A binder at this site had to cover nonpolar helical surface while accommodating the charged side chains around it, which are costly to strip of water unless they find a partner. The target was a WXG100 family type VII secretion target from Catenulispora, possibly a single domain of the full protein. No binding measurements entered this work, and all structures and effects were predicted.

Target sequence: MTTLTSVVIEVLGHPRMLGEVRALAARMIAIDEEINHILARTKGTLARPIWAGCAAESDRGIDLFVAEWERFKACAAEDGWLNRRTNPGEVAVLKEAVAACDRALERLRQEFARMGKTSWVYGDDEP

Starting minibinder, 64 residues: QLEGLNPGAKVRTVTSDEGVDYAMATKYVEIDGKPYLAIQVFQKDPDADDDTYKPVFEENVPLR

In silico complex, binder last:
Amino acid sequence: MTTLTSVVIEVLGHPRMLGEVRALAARMIAIDEEINHILARTKGTLARPIWAGCAAESDRGIDLFVAEWERFKACAAEDGWLNRRTNPGEVAVLKEAVAACDRALERLRQEFARMGKTSWVYGDDEP
Amino acid sequence: QLEGLNPGAKVRTVTSDEGVDYAMATKYVEIDGKPYLAIQVFQKDPDADDDTYKPVFEENVPLR
């Protein structure tokens, strides 16, 4: 099963990957961790449409990132995806995936702050 | 065993479709008062007698 974690590992370990793409993958995993931290701590206390909407937007961004990476691999020549570099169209899709997750995270941070809480950087429970 | 693992990092494991075992460790750190996510990736040595994972990547990702 393809997960965000497995995709991020593949991108970060790719010997020829553009630095911009590696940065997007690393940022994606950071965003995902904070989103899951907030979602776990706000389930049942945050209004359900807001909680579910943020979770769904995050899931959509993750699915888009994973799907685009899988498409990148599927389009590789016979010598394999480790010899392939991303094109500008692929990078744009990965950026949109990160942007979708970032929008969900920004909304969740606002709601977390309204509850008198901050991200785990400020001593909230660690995951 | 994860060689050089940041103390207190959260660890996740995954096996690739090709059967390669990886671990990814994340830890929140502050550098000059700014928050980062420290990311380490390890790959299991298939020839090792134990569950030794060797580092293959490390990066600090700025948060915000």

The binder presented four strands to a surface that included the target's nonpolar Ile9, Leu12, Ala26, Ile29 and Ala30 and its acidic Glu10, Glu33 and Glu34. Each variant was made from, and compared with, the best design at that point, termed the template.

## Variant 1: Met24→Tyr

The predicted effect of Met24→Tyr was to weaken binding. Methionine, on the second strand, had packed against the target's Ile9 and Ile29. Tyrosine could not be placed reliably, so a poor fit of the rigid ring remained only a conjecture. The starting design stayed as the template.

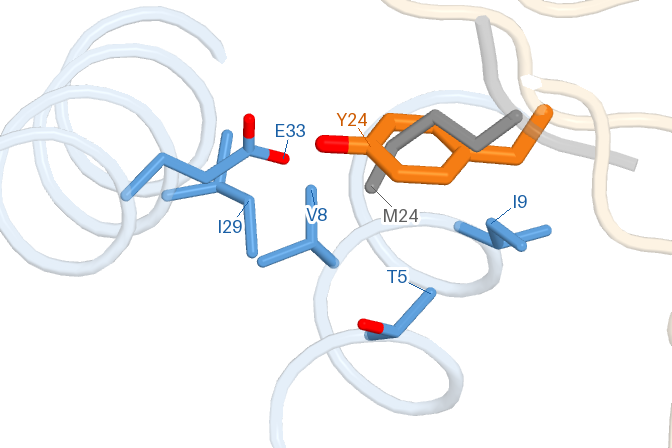
Met24→Tyr is shown with the old side chain in gray, the new one in orange and target residues, including Ile9 and Ile29, in blue. Throughout, dashed lines are the polar contacts of just the one model drawn; the discussion ignores those that don't recur across predictions.

## Variant 2: Val41→His

The modelled grip of the Val41→His variant on the target loosened. Valine, on the third strand, lay against the target's Ile9, and histidine reached both Ile9 and Leu12. Placing a polar ring among aliphatic side chains probably cost more than the added contact returned, and valine was kept.

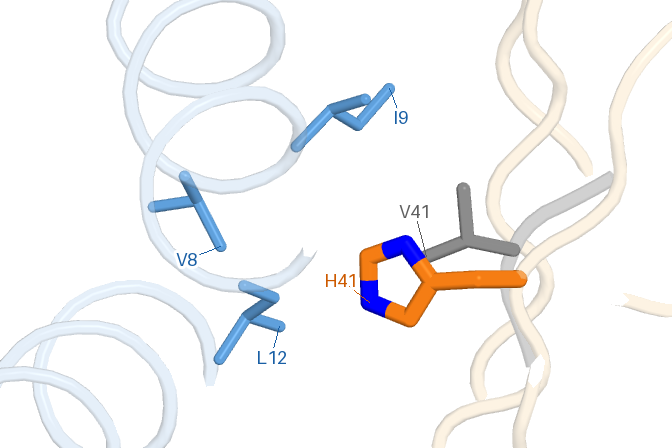
Val41→His is shown beside target residues Val8, Ile9 and Leu12.

## Variant 3: Tyr28→Ile

When Tyr28→Ile was examined, predicted binding was essentially unaffected. Isoleucine preserved this second-strand position's contact with the target's Trp120 and added Tyr122, while binder Leu37 and Val61 reached target Glu33 and Ala30, respectively. The extra contacts brought no evident advantage, and the template was unchanged.

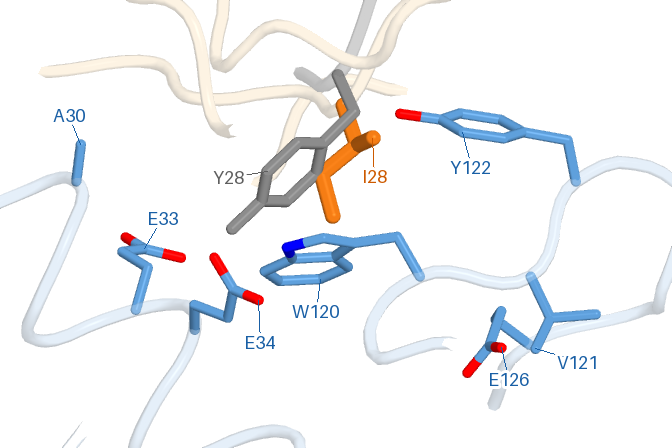
Tyr28→Ile is shown with target residues including Trp120 and Tyr122.

## Variant 4: Val14→Arg, Tyr28→Trp and Arg64→Asp

Together, Val14→Arg, Tyr28→Trp and Arg64→Asp strengthened predicted binding. On the first strand, valine had touched the target's Ser6; arginine also covered Ile9 and formed a salt bridge with Glu10, although it approached the like-charged Lys73. Tryptophan retained the contact with target Trp120 and spread to His37, Ser119 and Glu126. Terminal Asp64 only grazed target Arg109, where arginine had made no lasting contact. Binder Tyr22, Pro35 and Leu37 also gained packing. No single mutation could be credited, and all three entered the new template.

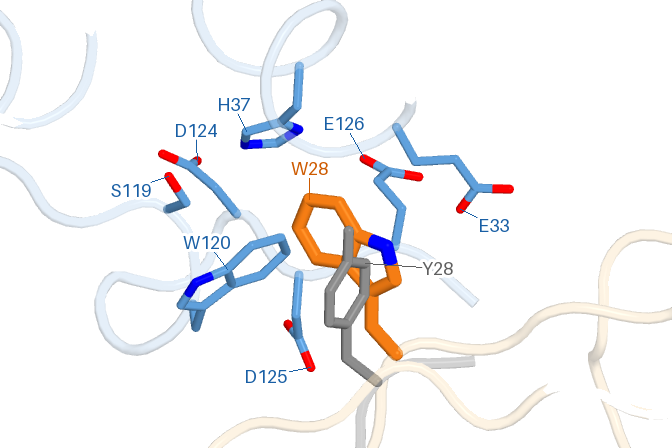
Tyr28→Trp is shown with target residues including His37, Ser119, Trp120 and Glu126.

## Variant 5: Trp28→Phe

With Trp28→Phe, the computed grip on the target tightened. The ring exchanged tryptophan's target partners, His37, Ser119, Trp120 and Glu126, for Glu33, Glu34 and Val121, and binder Arg14 no longer sat near target Lys73. The smaller ring may have settled more closely against the helix, where the methylene groups of glutamate offer nonpolar surface. This variant became the template.

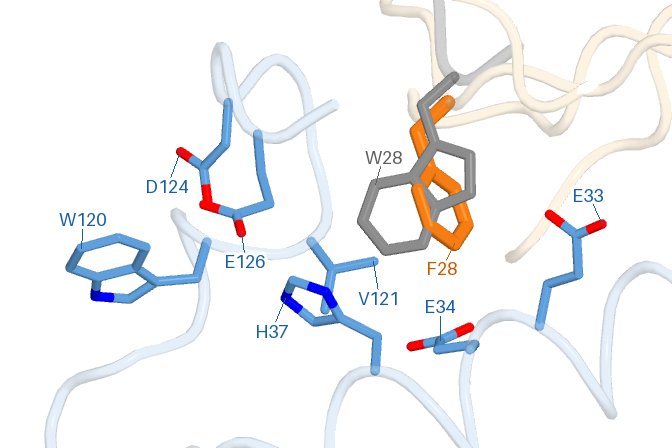
Trp28→Phe is shown with target residues including Glu33, Glu34, Trp120 and Val121.

## Variant 6: Tyr22→Met

Tyr22→Met was examined next, and expected binding was little altered. On the second strand, tyrosine had covered the target's Ile9 and Gly13, whereas methionine met only Ile9. Binder Lys10 gained a salt bridge to target Glu33. The aromatic ring appeared dispensable, but the mutation was not carried forward.

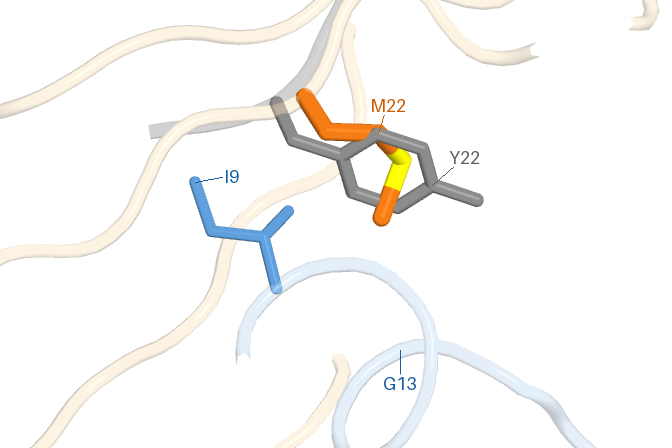
Tyr22→Met is shown beside target residues Ile9 and Gly13.

## Variant 7: Met24→Gln

What Met24→Gln did to predicted binding was weaken it. Methionine spanned the target's Val8, Ile9 and Ile29 in this template, and glutamine retained only Ile9. Since the two side chains are similar in length, the likely difficulty was a polar amide in a hydrophobic patch. Methionine was retained.

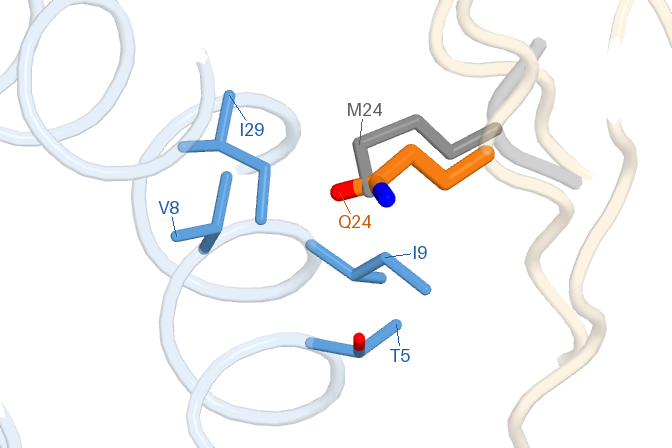
Met24→Gln is shown with target residues Thr5, Val8, Ile9 and Ile29.

## Variant 8: Arg12→Ala, Thr26→Phe and Phe28→Tyr

The modelled grip of the variant combining Arg12→Ala, Thr26→Phe and Phe28→Tyr loosened greatly. Arg12, on the first strand, had hydrogen-bonded to the target's Thr5 and formed a salt bridge with Glu33; alanine merely brushed Thr5 and Ile9. On the second strand, Phe26 still lay against target Glu33 but lacked threonine's hydrogen bond. Tyr28 traded packing for hydrogen bonds to the target backbone at Glu33 and Glu34.

The target's Glu33 carboxylate thus lost its established partners, and a new salt bridge from binder Lys10 apparently did not compensate. The individual contributions were not separated, and the variant was set aside.

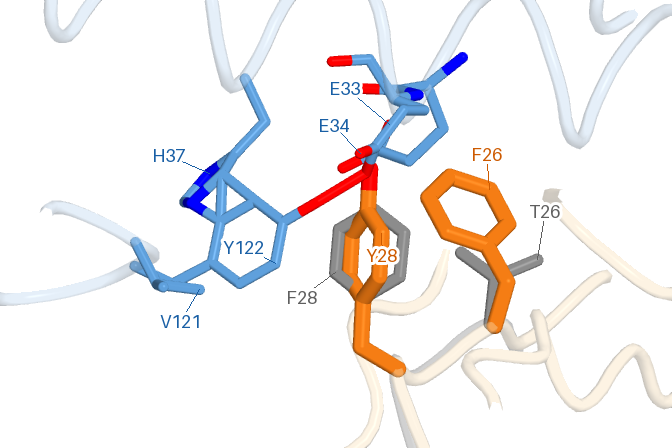
Phe28→Tyr and Thr26→Phe are shown with target residues including Glu33, Glu34 and Val121.

## Variant 9: Met24→Tyr

Met24→Tyr was examined in the current template, and predicted binding was sharply diminished. Tyrosine kept the target's Ile9 and Ile29 but met Thr5 in place of Val8. Binder Arg12 lost its packing against that threonine, binder Pro62 lost a backbone hydrogen bond to target Arg27, and binder Glu18 approached the like-charged target Glu10. These scattered changes suggested that the bulky ring shifted the binder, and it was not adopted.

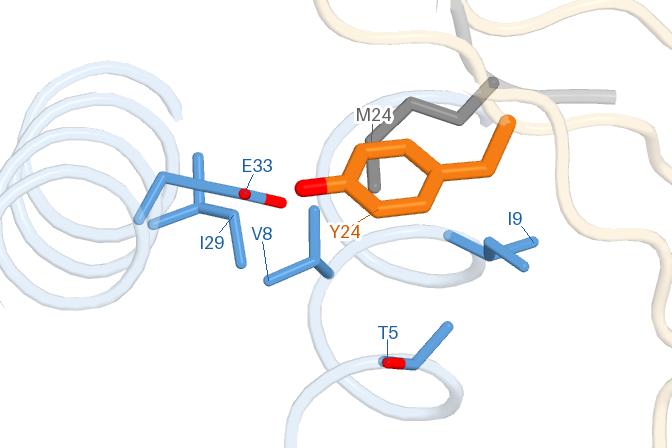
Met24→Tyr is shown with target residues including Thr5, Val8, Ile9 and Ile29.

## Variant 10: Phe28→Tyr

The computed effect of Phe28→Tyr alone was to weaken binding. Phenylalanine had rested on the target's Glu33, Glu34 and Val121; tyrosine instead met Trp120 and Tyr122 and hydrogen-bonded to the Glu33 backbone. Binder Thr26 lost its own hydrogen bond to that glutamate, and binder Arg14 again neared target Lys73. Accommodating the hydroxyl seemed to disturb a better arrangement, despite new contacts from binder Glu18 and Phe57. Phe28 remained in the template.

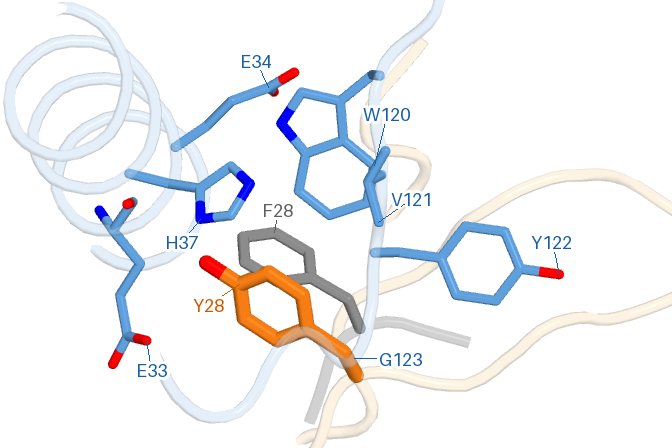
Phe28→Tyr is shown with target residues including Glu33, Trp120 and Tyr122.

## Variant 11: Val56→Arg

The predicted grip of the Val56→Arg variant neither tightened nor loosened. Valine, on the fourth strand, only skimmed the target's Leu12 and Gly13, and arginine scarcely reached Gly13. Although binder Lys10 paired with target Glu33, position 56 itself seemed too peripheral to matter, and the template stood.

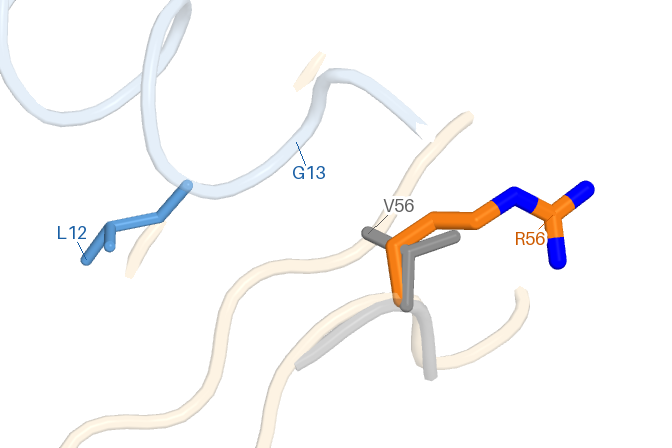
Val56→Arg is shown beside target residues Leu12 and Gly13.

## Variant 12: Leu37→Lys

When Leu37→Lys was examined, modelled binding was about the same. Leucine, on the third strand, had contacted the target's Ile29, Ala30 and Glu33. Lysine gave up Ile29 but formed salt bridges with Glu33 and Glu34. Meanwhile, binder Phe28 moved from those glutamates to target Tyr122 and Gly123, and binder Ile39 also lost target Ile29. Charge pairing plausibly just offset the lost packing, and leucine was kept.

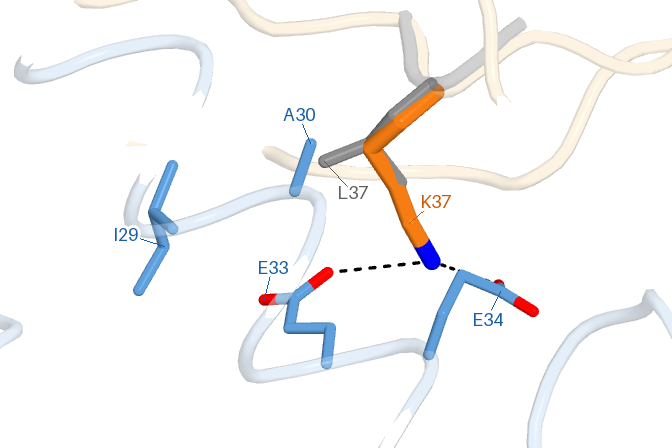
Leu37→Lys is shown with target residues Ile29, Ala30, Glu33 and Glu34.

## Variant 13: Asp17→Tyr, Leu63→Trp and Asp64→Val

The loop mutations Asp17→Tyr, Leu63→Trp and Asp64→Val greatly weakened predicted binding. Tyr17 removed a negative charge near the target's Glu10 and lay against Glu10, Lys73 and Trp81. Trp63 kept the backbone hydrogen bond to target Arg109, added a hydrogen bond to Glu34 and packed against Glu33, Glu34, Ser119 and Trp120. Val64 lightly touched target Arg109, whereas aspartate had no steady partner.

On the binder's first strand, however, Arg12 lost its packing on target Thr5, and Arg14 its packing on target Ser6 and Ile9. The larger loop residues may have displaced this strand, although no one mutation could be blamed. None was retained.

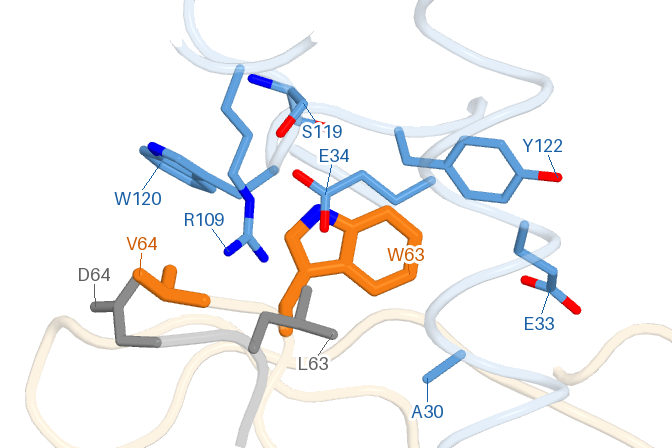
Leu63→Trp and Asp64→Val are shown with target residues including Glu34, Arg109 and Trp120.

## Variant 14: Asp17→Glu

The expected grip of the Asp17→Glu variant held steady. The longer loop side chain no longer lay near the target's Glu10 and grazed Lys73, but binder Arg14 also approached that lysine. One repulsion may simply have replaced another, and the template kept aspartate.

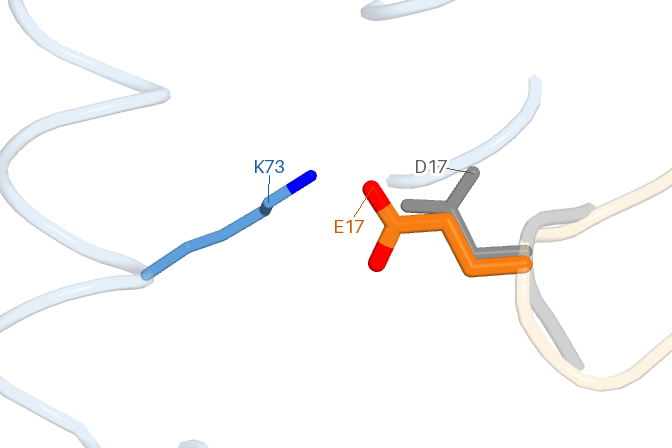
Asp17→Glu is shown beside target residue Lys73.

## Variant 15: Arg14→His

Arg14→His was examined, and predicted binding was enhanced by it. Histidine preserved the contacts with the target's Ser6 and Ile9, and replaced the salt bridge to Glu10 with a hydrogen bond and direct packing. A compact ring may have satisfied the carboxylate while sacrificing less conformational freedom than arginine. This variant became the template.

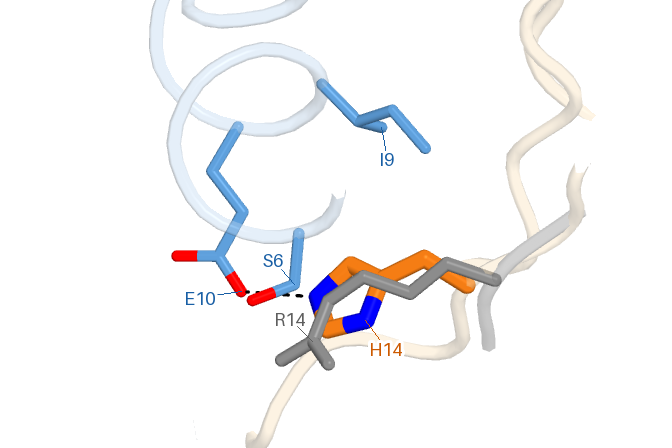
Arg14→His is shown with target residues Ser6, Ile9 and Glu10.

## Variant 16: Tyr22→Gln

Tyr22→Gln left computed binding much as it was. Both side chains lay against the target's Ile9, suggesting, as methionine had, that this contact did not require a ring. The template kept tyrosine.

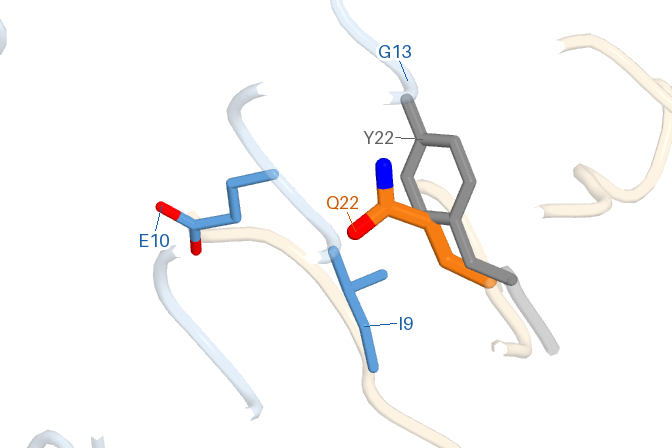
Tyr22→Gln is shown with target residues Ile9, Glu10 and Gly13.

## Variant 17: Met24→Tyr

With Met24→Tyr in the His14 template, the modelled grip loosened markedly. Tyrosine contacted the target's Thr5 and Ile9, abandoning Val8 and Ile29. Binder Leu37 and Ile39 also lost target Ile29, and binder Arg12 lost its hydrogen bond to target Thr5. The ring appeared to prop its neighbours away from the helices, and methionine was retained.

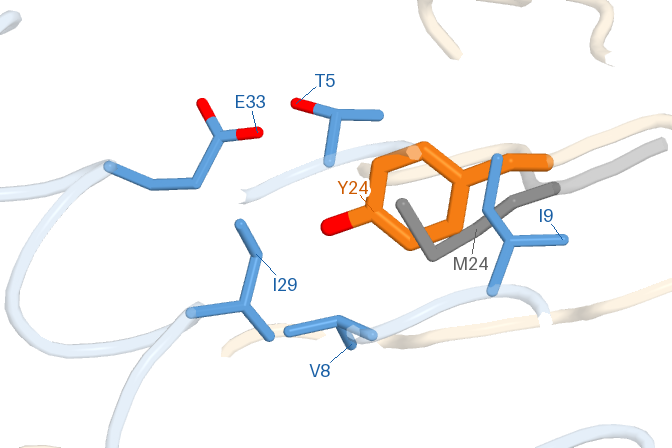
Met24→Tyr is shown among target residues Thr5, Val8, Ile9, Ile29 and Glu33.

## The resulting interface

Variant 15 was the best design overall. It differed from the start by Val14→His, Tyr28→Phe and Arg64→Asp, had a confidently modelled interface and was predicted to bind far better.

Final sequence: QLEGLNPGAKVRTHTSDEGVDYAMATKFVEIDGKPYLAIQVFQKDPDADDDTYKPVFEENVPLD

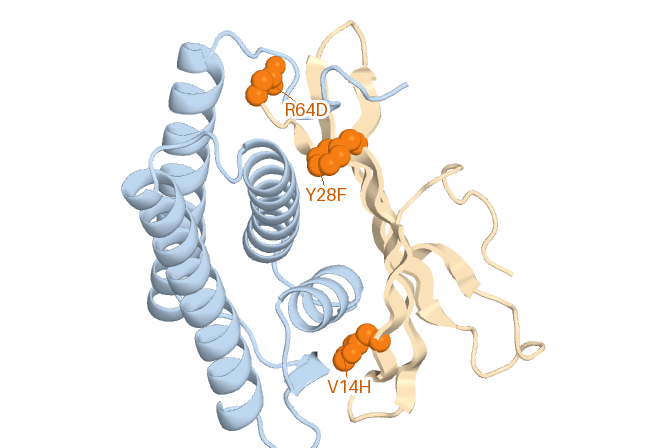
The final complex is shown with the target in pale blue, the binder in pale orange and the side chains that differ from the start as orange spheres.

The predictions favored a flexible, nonpolar side chain at binder position 24, where methionine fitted against the target's Val8, Ile9 and Ile29. Binder Leu37, Ile39, Val41, Phe57 and Val61 extended this hydrophobic surface over target Leu12, Ala26, Ile29 and Ala30. At position 28, phenylalanine was preferred to both tryptophan and tyrosine. The favored designs also gave the target's acids polar partners: binder His14 for Glu10, and binder Arg12 and Thr26 for Glu33, although the latter pair was changed only within a triple variant. Binder positions 17, 22, 37 and 56 tolerated the single mutations tried, and the contribution of Asp64 was never isolated.

The predictions disfavored a bulky ring or an amide at position 24, a polar ring at 41 and an added hydroxyl at 28. More generally, they favored keeping the strands seated on the helices, since neither new salt bridges nor larger loop contacts improved predicted binding when that packing was lost in exchange.